The starting design was an 87-residue helical minibinder that lay with its first and third helices, and the loop after the first, against a probable Fe(2+)-trafficking protein from Chloroflexota. Every structure and binding effect described here was computed rather than measured.

Target sequence: MPQMVTCVKLRRELPGLDRPPFPGELGQRIYENVSAQAYKMWEEQRTLLINHYGLNMADPESRKILREQMEEFFFGPTTEMPEGWMPEEETAGAAPGSKGGGAAPSSKGGGGGAPARKK

Starting binder sequence: GPAEEELVKEVMNEILRNQFEIGLDELEEFLRKLRRAVRRKARERGLSPERALRALIRYLKENFLKEEFGIEVDEEFERELRRIILN

In silico complex, binder last:
Amino acid sequence: MPQMVTCVKLRRELPGLDRPPFPGELGQRIYENVSAQAYKMWEEQRTLLINHYGLNMADPESRKILREQMEEFFFGPTTEMPEGWMPEEETAGAAPGSKGGGAAPSSKGGGGGAPARKK
Amino acid sequence: GPAEEELVKEVMNEILRNQFEIGLDELEEFLRKLRRAVRRKARERGLSPERALRALIRYLKENFLKEEFGIEVDEEFERELRRIILN
Repeated sequence: MPQMVTCVKLRRELPGLDRPPFPGELGQRIYENVSAQAYKMWEEQRTLLINHYGLNMADPESRKILREQMEEFFFGPTTEMPEGWMPEEETAGAAPGSKGGGAAPSSKGGGGGAPARKK
Repeated sequence: GPAEEELVKEVMNEILRNQFEIGLDELEEFLRKLRRAVRRKARERGLSPERALRALIRYLKENFLKEEFGIEVDEEFERELRRIILN
């Protein structure tokens, strides 16, 4: 049932979600581009955000804030690209060993600390 | 009333913290889950379950269905919503 996706967060082909997590353009975009593993990472982040800021999930504005944070988490430009920023498309540096790269700081999601190095 | 409206928001907050992934094909079952939770909490607090369930319907129409599911609640949909929640 779950299809494989090229996960934008983890930068690998991984099992995706069984269905869009919620309807609409963002839910569909996540379904097509985010692995189940990366979605679980978001769920953990979401819980931290809810608890830290005391968000009330009955409040539409709180849910809107979480949707915006979710979109940033998966698809935002990450000015917090990992130290030693290295575009994956530009052959990784001479040394192996850091995680596979996130994108340039412009618009790719922060391919997080997870991706394997590849060329 | 206000007490029922507050009760509904408490139930929604508790449930949505733990169940945010709701597909359209799961909506009816989710609504029935909400009905059970609201009815139970109303009884625990000495509030009318029927008034609390009507507050739930109002909440869903005003704060939830369009925003989360893109559903425009017309008269036909509202009748079905009432069937699920009040019966």

The binder's first helix ran along the target loop containing Asn56, Met57 and Ala58. Its own loop passed target Pro21 and Arg46, and its third helix met target Pro60, Arg63 and Arg67.

The first mutation, p.Glu21Asp, shortened a loop residue that rested on target Pro21, near the like charge of target Glu43. With the binder so modified, its predicted affinity rose, and this became the best design so far. Asp21 touched target Phe22, hydrogen-bonded to Tyr39 and formed a salt bridge with Arg67, suggesting that the shorter side chain placed its carboxylate among more suitable partners.

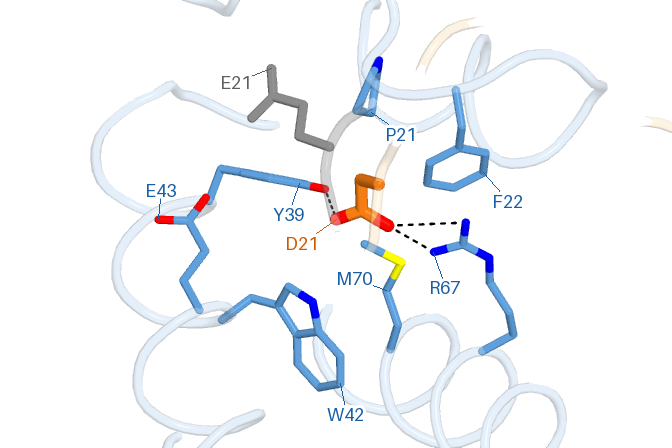
Mutation p.Glu21Asp, with the old side chain gray, the new one orange, and target residues including Phe22, Tyr39, Glu43 and Arg67 blue. In every panel, a dashed line is a polar contact in that particular model; only those that persist from model to model count as bonds in the text.

A variant combining p.Leu24Thr, p.Tyr59Phe and p.Glu68Arg altered a leucine that grazed target Pro23, a tyrosine hydrogen-bonded to target Ala58 and Arg63, and a glutamate paired with that arginine. The change was predicted to hurt binding severely. Phe59 lacked the hydroxyl for those hydrogen bonds, and Arg68 lay against target Phe22 instead. Depriving target Arg63 of polar partners probably contributed.

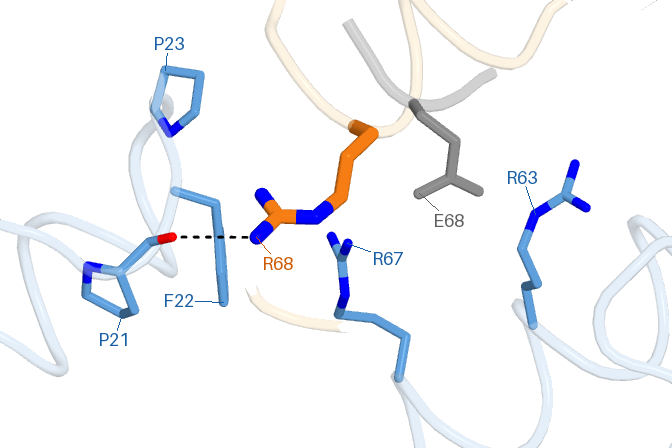
Mutation p.Glu68Arg beside target Phe22, Arg63 and Arg67.

Mutations p.Gln19Phe, p.Ile57Ala, p.Glu68Asp and p.Phe69Tyr replaced two residues with little or no target contact, the glutamate paired with target Arg63, and a ring on target Pro23. Computed affinity turned out far lower. Asp68 and Tyr69 kept those partners, while target Arg67 paired with Asp68 in place of binder Asp21. These contacts did not readily explain so large a loss.

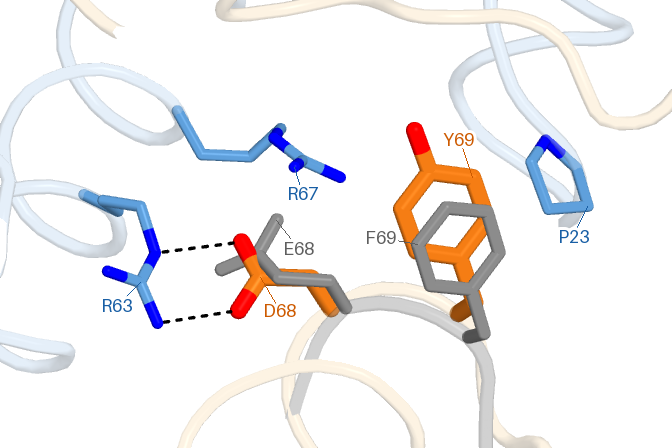
Mutations p.Glu68Asp and p.Phe69Tyr with target Pro23, Arg63 and Arg67.

Next came p.Arg17Glu, p.Phe20Glu, p.Asp21Leu and p.Arg58Met. Arg17 had engaged target Arg46, Ile50 and Asn51, Phe20 had nestled among target Arg46, Met57, Arg63, Leu66 and Arg67, and Asp21 had bonded to target Tyr39 and Arg67; Arg58 had no lasting partner. If tested, this variant would be expected to trail the best design so far by a wide margin. Glu20 paired with target Arg46, but Glu17 and Leu21 scarcely reached the target, so lost polar bonds were a plausible cause.

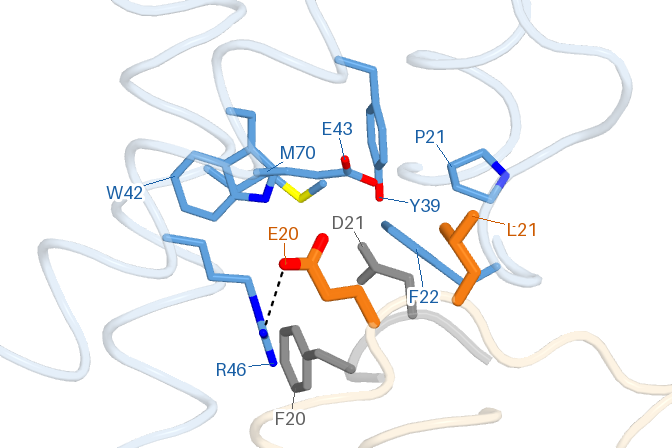
Mutations p.Phe20Glu and p.Asp21Leu near target Tyr39, Glu43 and Arg46.

On its own, p.Phe20Pro removed that extensively packed ring. Against the target, the variant was predicted to perform on par with the best design so far, and it was not retained. Pro20 touched only target Arg46, and Asp21 lost target Phe22 and Arg67. Proline's backbone rigidity may have offset the missing contacts.

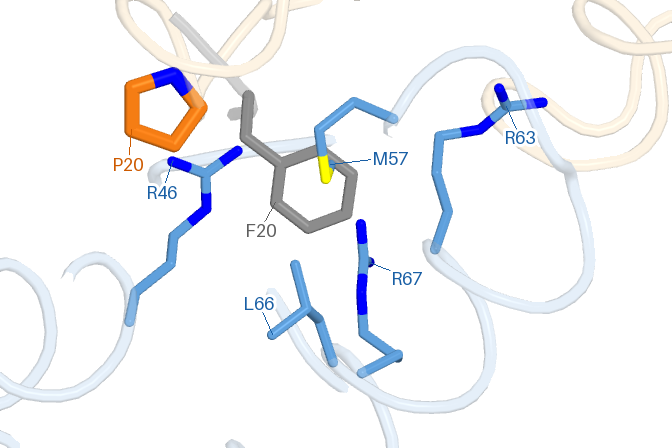
Mutation p.Phe20Pro among target Arg46, Met57, Arg63, Leu66 and Arg67.

Mutations p.Lys9Leu, p.Asn13Thr, p.Phe20Asp and p.Ile22Trp affected a lysine on target Ala58, an asparagine bonded to the backbone of target Met57, the same ring, and an isoleucine skimming target Pro21 to Pro23. Through these substitutions, modelled affinity fell steeply. No reliable bound arrangement emerged, leaving the cause unresolved.

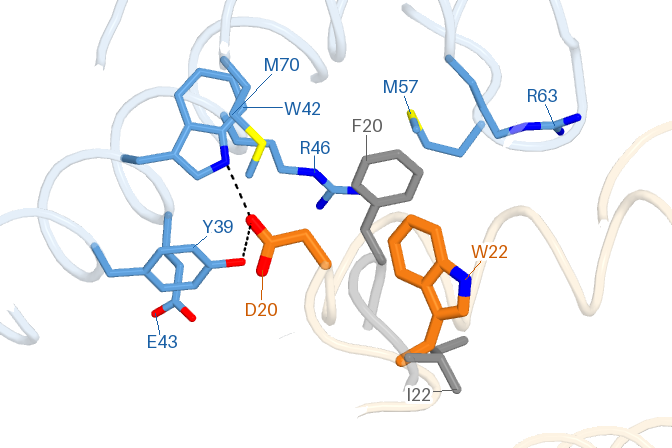
Mutations p.Phe20Asp and p.Ile22Trp with target Tyr39, Trp42, Glu43 and Arg46.

In the variant with p.Phe20Glu, p.Glu26Asn, p.Lys66Tyr and p.Val73Phe, only the ring and Glu26, a salt-bridge partner of target Arg19, had held steady contacts. The change hurt predicted binding. Glu20 bonded to target Tyr39, Trp42 and Arg46 but approached the negative Glu43, while Asn26 released target Arg19 and Asp21 lost target Arg67. The new bonds apparently did not cover these costs.

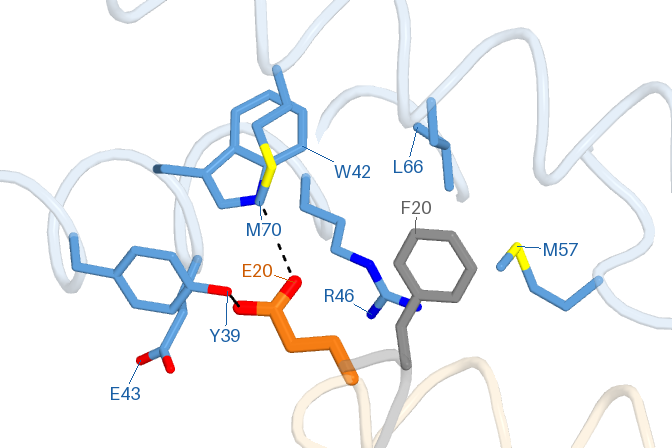
Mutation p.Phe20Glu beside target Tyr39, Trp42, Glu43 and Arg46.

The single mutation p.Asn13Glu replaced the amide that lay on target Asn56 and bonded to the backbone of Met57. Predicted affinity afterwards proved much lower. Glu13 touched both residues without making the hydrogen bond, and the backbone of Leu16 lost its bond to target Arg46. The site probably suited a short amide, which can donate a hydrogen bond as a carboxylate cannot.

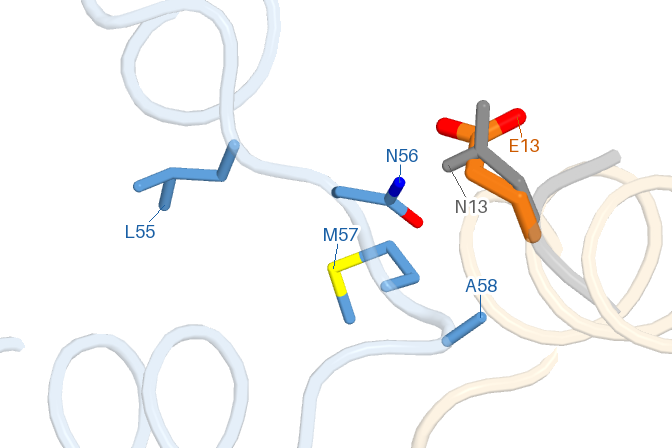
Mutation p.Asn13Glu against target Leu55, Asn56, Met57 and Ala58.

Combining p.Asn13Glu with p.Phe20Ile and p.Tyr59His also altered the loop's ring and the tyrosine bonded to target Ala58 and Arg63. In a test, this variant would be expected to finish far behind the best design so far. It could not be placed on the target with confidence, and Glu13 alone might have accounted for the decline.

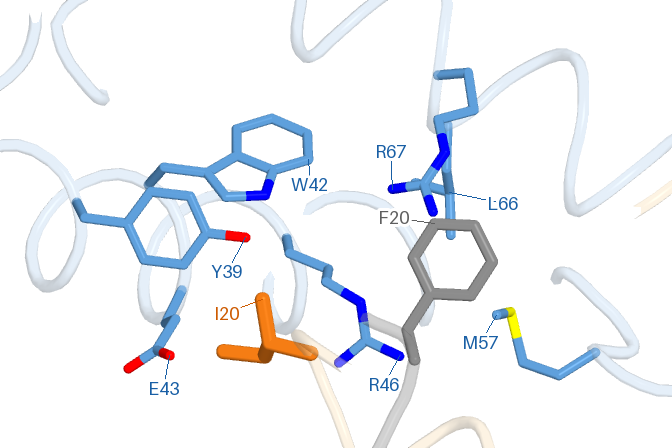
Mutation p.Phe20Ile near target Tyr39, Arg46 and Met57, with the variant superimposed on the earlier design's pose.

Mutations p.Phe20Leu, p.Gly23Asp and p.Phe64Glu changed the ring and two residues that brushed target Pro21 and Arg63, respectively. In the predictions, the variant performed worse than the best design so far. Leu20 lay against target Glu43 and Arg46, and Glu64 paired with target Arg63. Asp23 gained target Arg19 as binder Asp25 lost it, so one added charge may merely have displaced another.

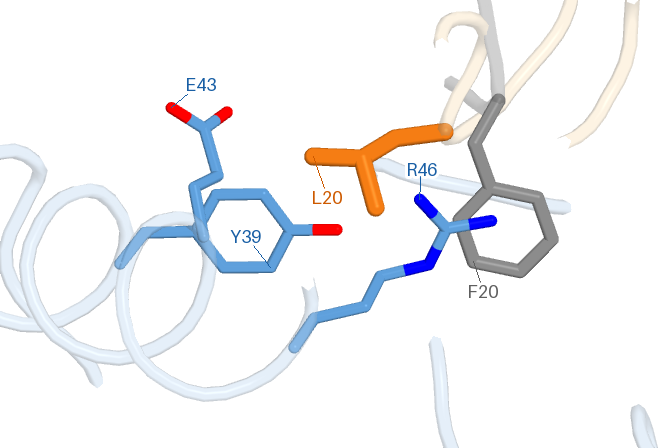
Mutation p.Phe20Leu near target Tyr39, Glu43 and Arg46, with the old binder superimposed on the new pose.

Another variant carried p.Leu16Val, p.Gln19Phe and p.Glu26Leu, at residues that had respectively rested on target Met57, grazed Arg46 and paired with Arg19. So modified, the binder lost much of its computed affinity. No dependable pose was obtained, although a leucine could not have preserved the salt bridge.

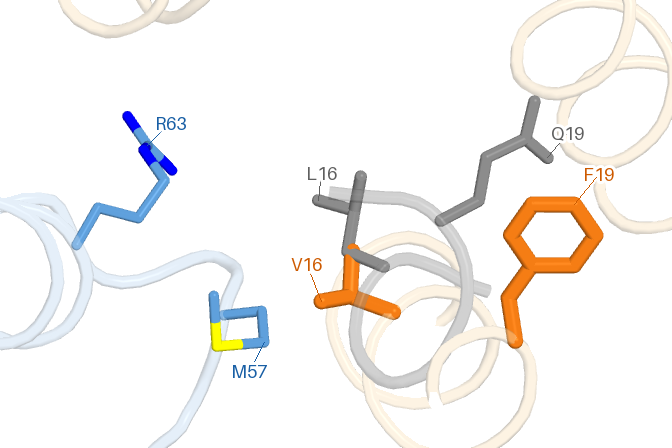
Mutations p.Leu16Val and p.Gln19Phe with target Met57 and Arg63.

Mutation p.Asp21Phe removed the carboxylate bonded to target Tyr39 and Arg67. The change was roughly neutral for predicted binding, and aspartate stayed. Phe21 spread over target Leu17, Arg19, Pro21 and Tyr39, suggesting that broad packing could substitute for polar bonds here.

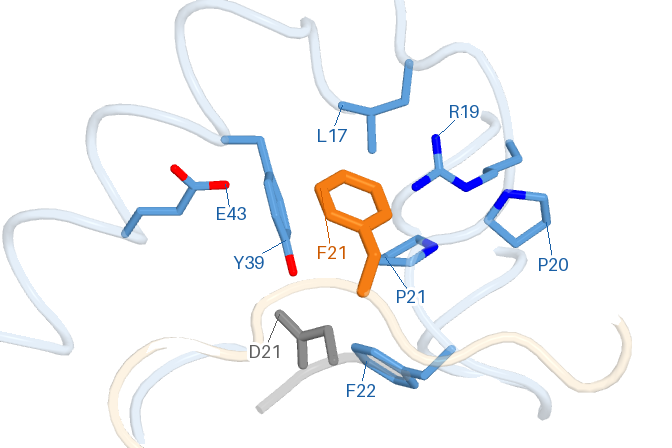
Mutation p.Asp21Phe among target Leu17, Arg19, Pro21 and Tyr39.

Mutations p.Phe20Pro, p.Gly23Ala, p.Glu68Asp and p.Glu80Lys replaced the packed ring, the glycine near target Pro21, a partner of target Arg63 and a residue without steady contact. Computed affinity came out higher, and all four were carried forward. Ala23 touched target Arg19 and formed a main-chain hydrogen bond with target Pro21. Asp68 retained target Arg63, while Pro20 leaned on target Arg46 and Asp21 gained a salt bridge to it. Proline and alanine may together have steadied the loop, but no single mutation could be credited.

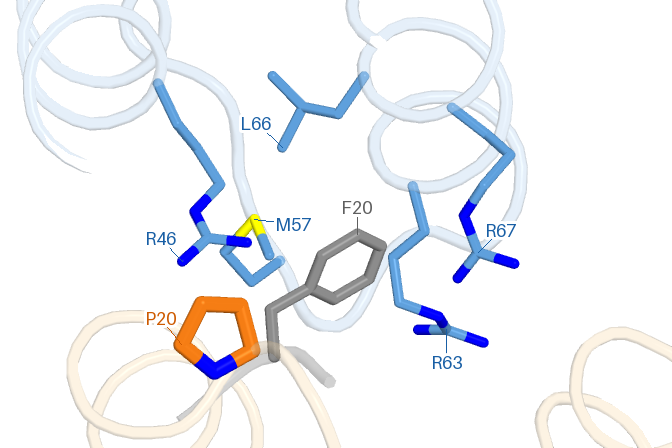
Mutation p.Phe20Pro with target Arg46, Met57 and Arg63.

On this background, p.Leu24Ala trimmed a side chain that only skimmed target Pro23. If tested, it would be expected to come out level with the best design so far, and it was not kept. Ala24 made similarly faint contact, consistent with a peripheral position.

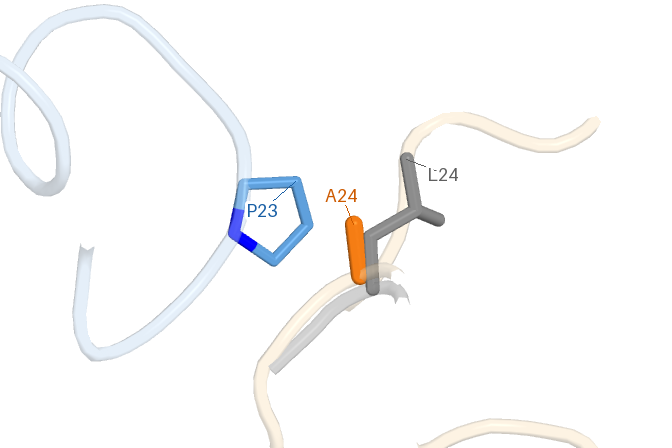
Mutation p.Leu24Ala beside target Pro23.

Mutation p.Glu26Asp shortened the second-helix acid paired with target Arg19. Against the target, the modelled variant fared far worse than the best design so far. Asp26 held no steady contact, and Ile22 lost its main-chain bond to target Pro21. With the charge unchanged, insufficient reach was the likely explanation.

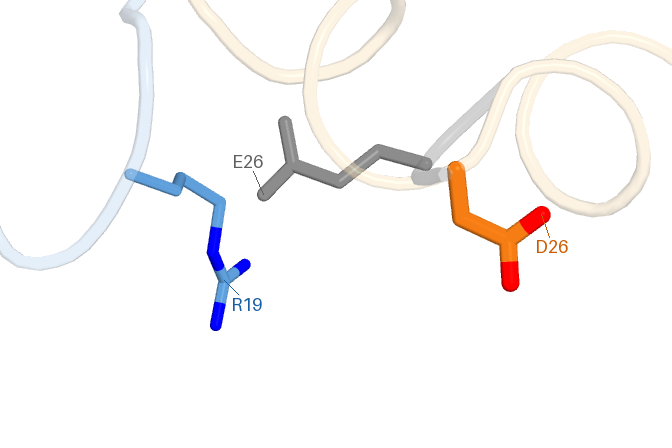
Mutation p.Glu26Asp beside target Arg19.

Mutations p.Lys9Tyr, p.Ile15Ala and p.Leu24Ala changed the lysine on target Ala58, an isoleucine without a steady target partner and the leucine near target Pro23. Through this combination predicted affinity rose, giving a new best design so far. Tyr9 still lay on target Ala58, neither alanine gained contacts, and Leu16 now reached target Arg63. Since p.Leu24Ala alone had been neutral, aromatic packing or a subtle adjustment of the first helix seemed plausible, though neither was isolated.

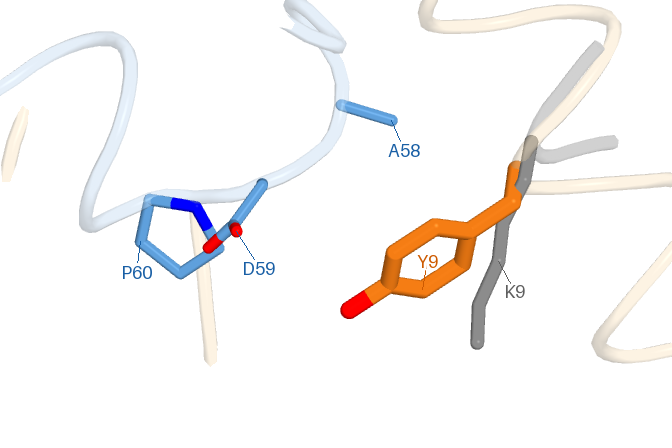
Mutation p.Lys9Tyr against target Ala58, Asp59 and Pro60.

Mutations p.Asn13Phe, p.Asn63Phe, p.Phe64Val and p.Phe69Tyr replaced asparagines hydrogen-bonded to target Met57 and Arg63, and rings near target Arg63 and Pro23. The change was computed to hurt binding greatly. Phe13 and Phe63 touched target Asn56 and Pro60, respectively, but both hydrogen bonds vanished, as did that between Arg17 and target Asn51. These losses probably outweighed added packing around target Phe22 and Pro23.

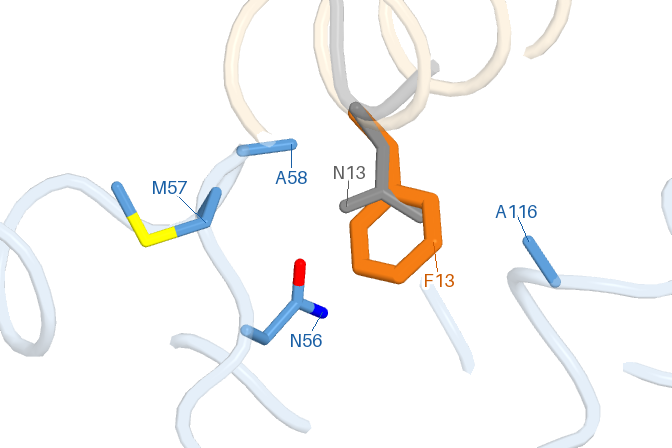
Mutation p.Asn13Phe near target Asn56, Met57 and Ala58, with the old binder superimposed on the new pose.

Mutation p.Leu16Ile reshaped a side chain lying against target Met57 and Arg63. Predicted affinity turned out essentially unchanged, and leucine was retained. Ile16 kept both contacts, suggesting that a hydrophobic residue of the same size sufficed.

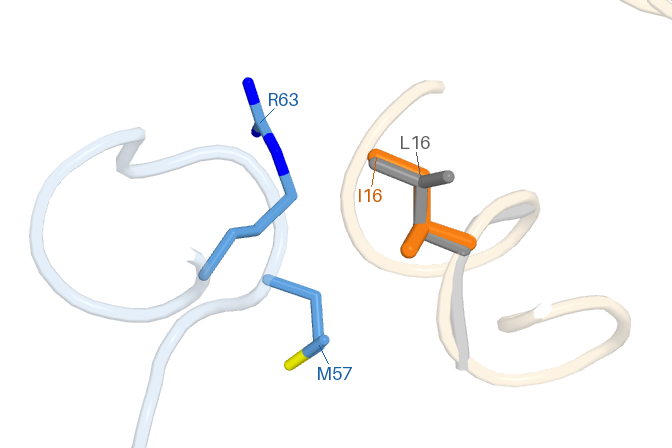
Mutation p.Leu16Ile against target Met57 and Arg63.

The best design overall carried p.Lys9Tyr, p.Ile15Ala, p.Phe20Pro, p.Glu21Asp, p.Gly23Ala, p.Leu24Ala, p.Glu68Asp and p.Glu80Lys. It was predicted to bind far better than the starting design, through a confidently modelled interface.

Final binder sequence: GPAEEELVYEVMNEALRNQPDIAADELEEFLRKLRRAVRRKARERGLSPERALRALIRYLKENFLKEDFGIEVDEEFERKLRRIILN

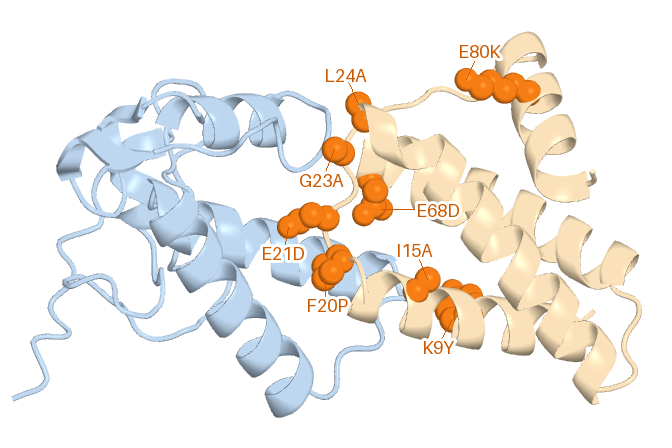
The whole final complex, with the target pale blue, the binder pale orange and side chains that differ from the start as orange spheres.

Taken together, the predictions favored a binder that covered target Asn56 to Ala58 with Tyr9, Met12 and leucine or isoleucine at position 16, with Asn13 supplying a short hydrogen-bonding amide and Arg17 bonding to target Asn51. They favored a glutamate at position 26, long enough to reach target Arg19, and, on less direct evidence, the Tyr59 hydroxyl and an acid at position 68 around target Arg63. In the binder's loop, aspartate or phenylalanine served at position 21, while Pro20 and Ala23 were favored as part of a combination. They disfavored shortening Glu26, putting glutamate in place of Asn13, and combinations that placed an acid at position 20 or stripped target Arg63 of its polar partners.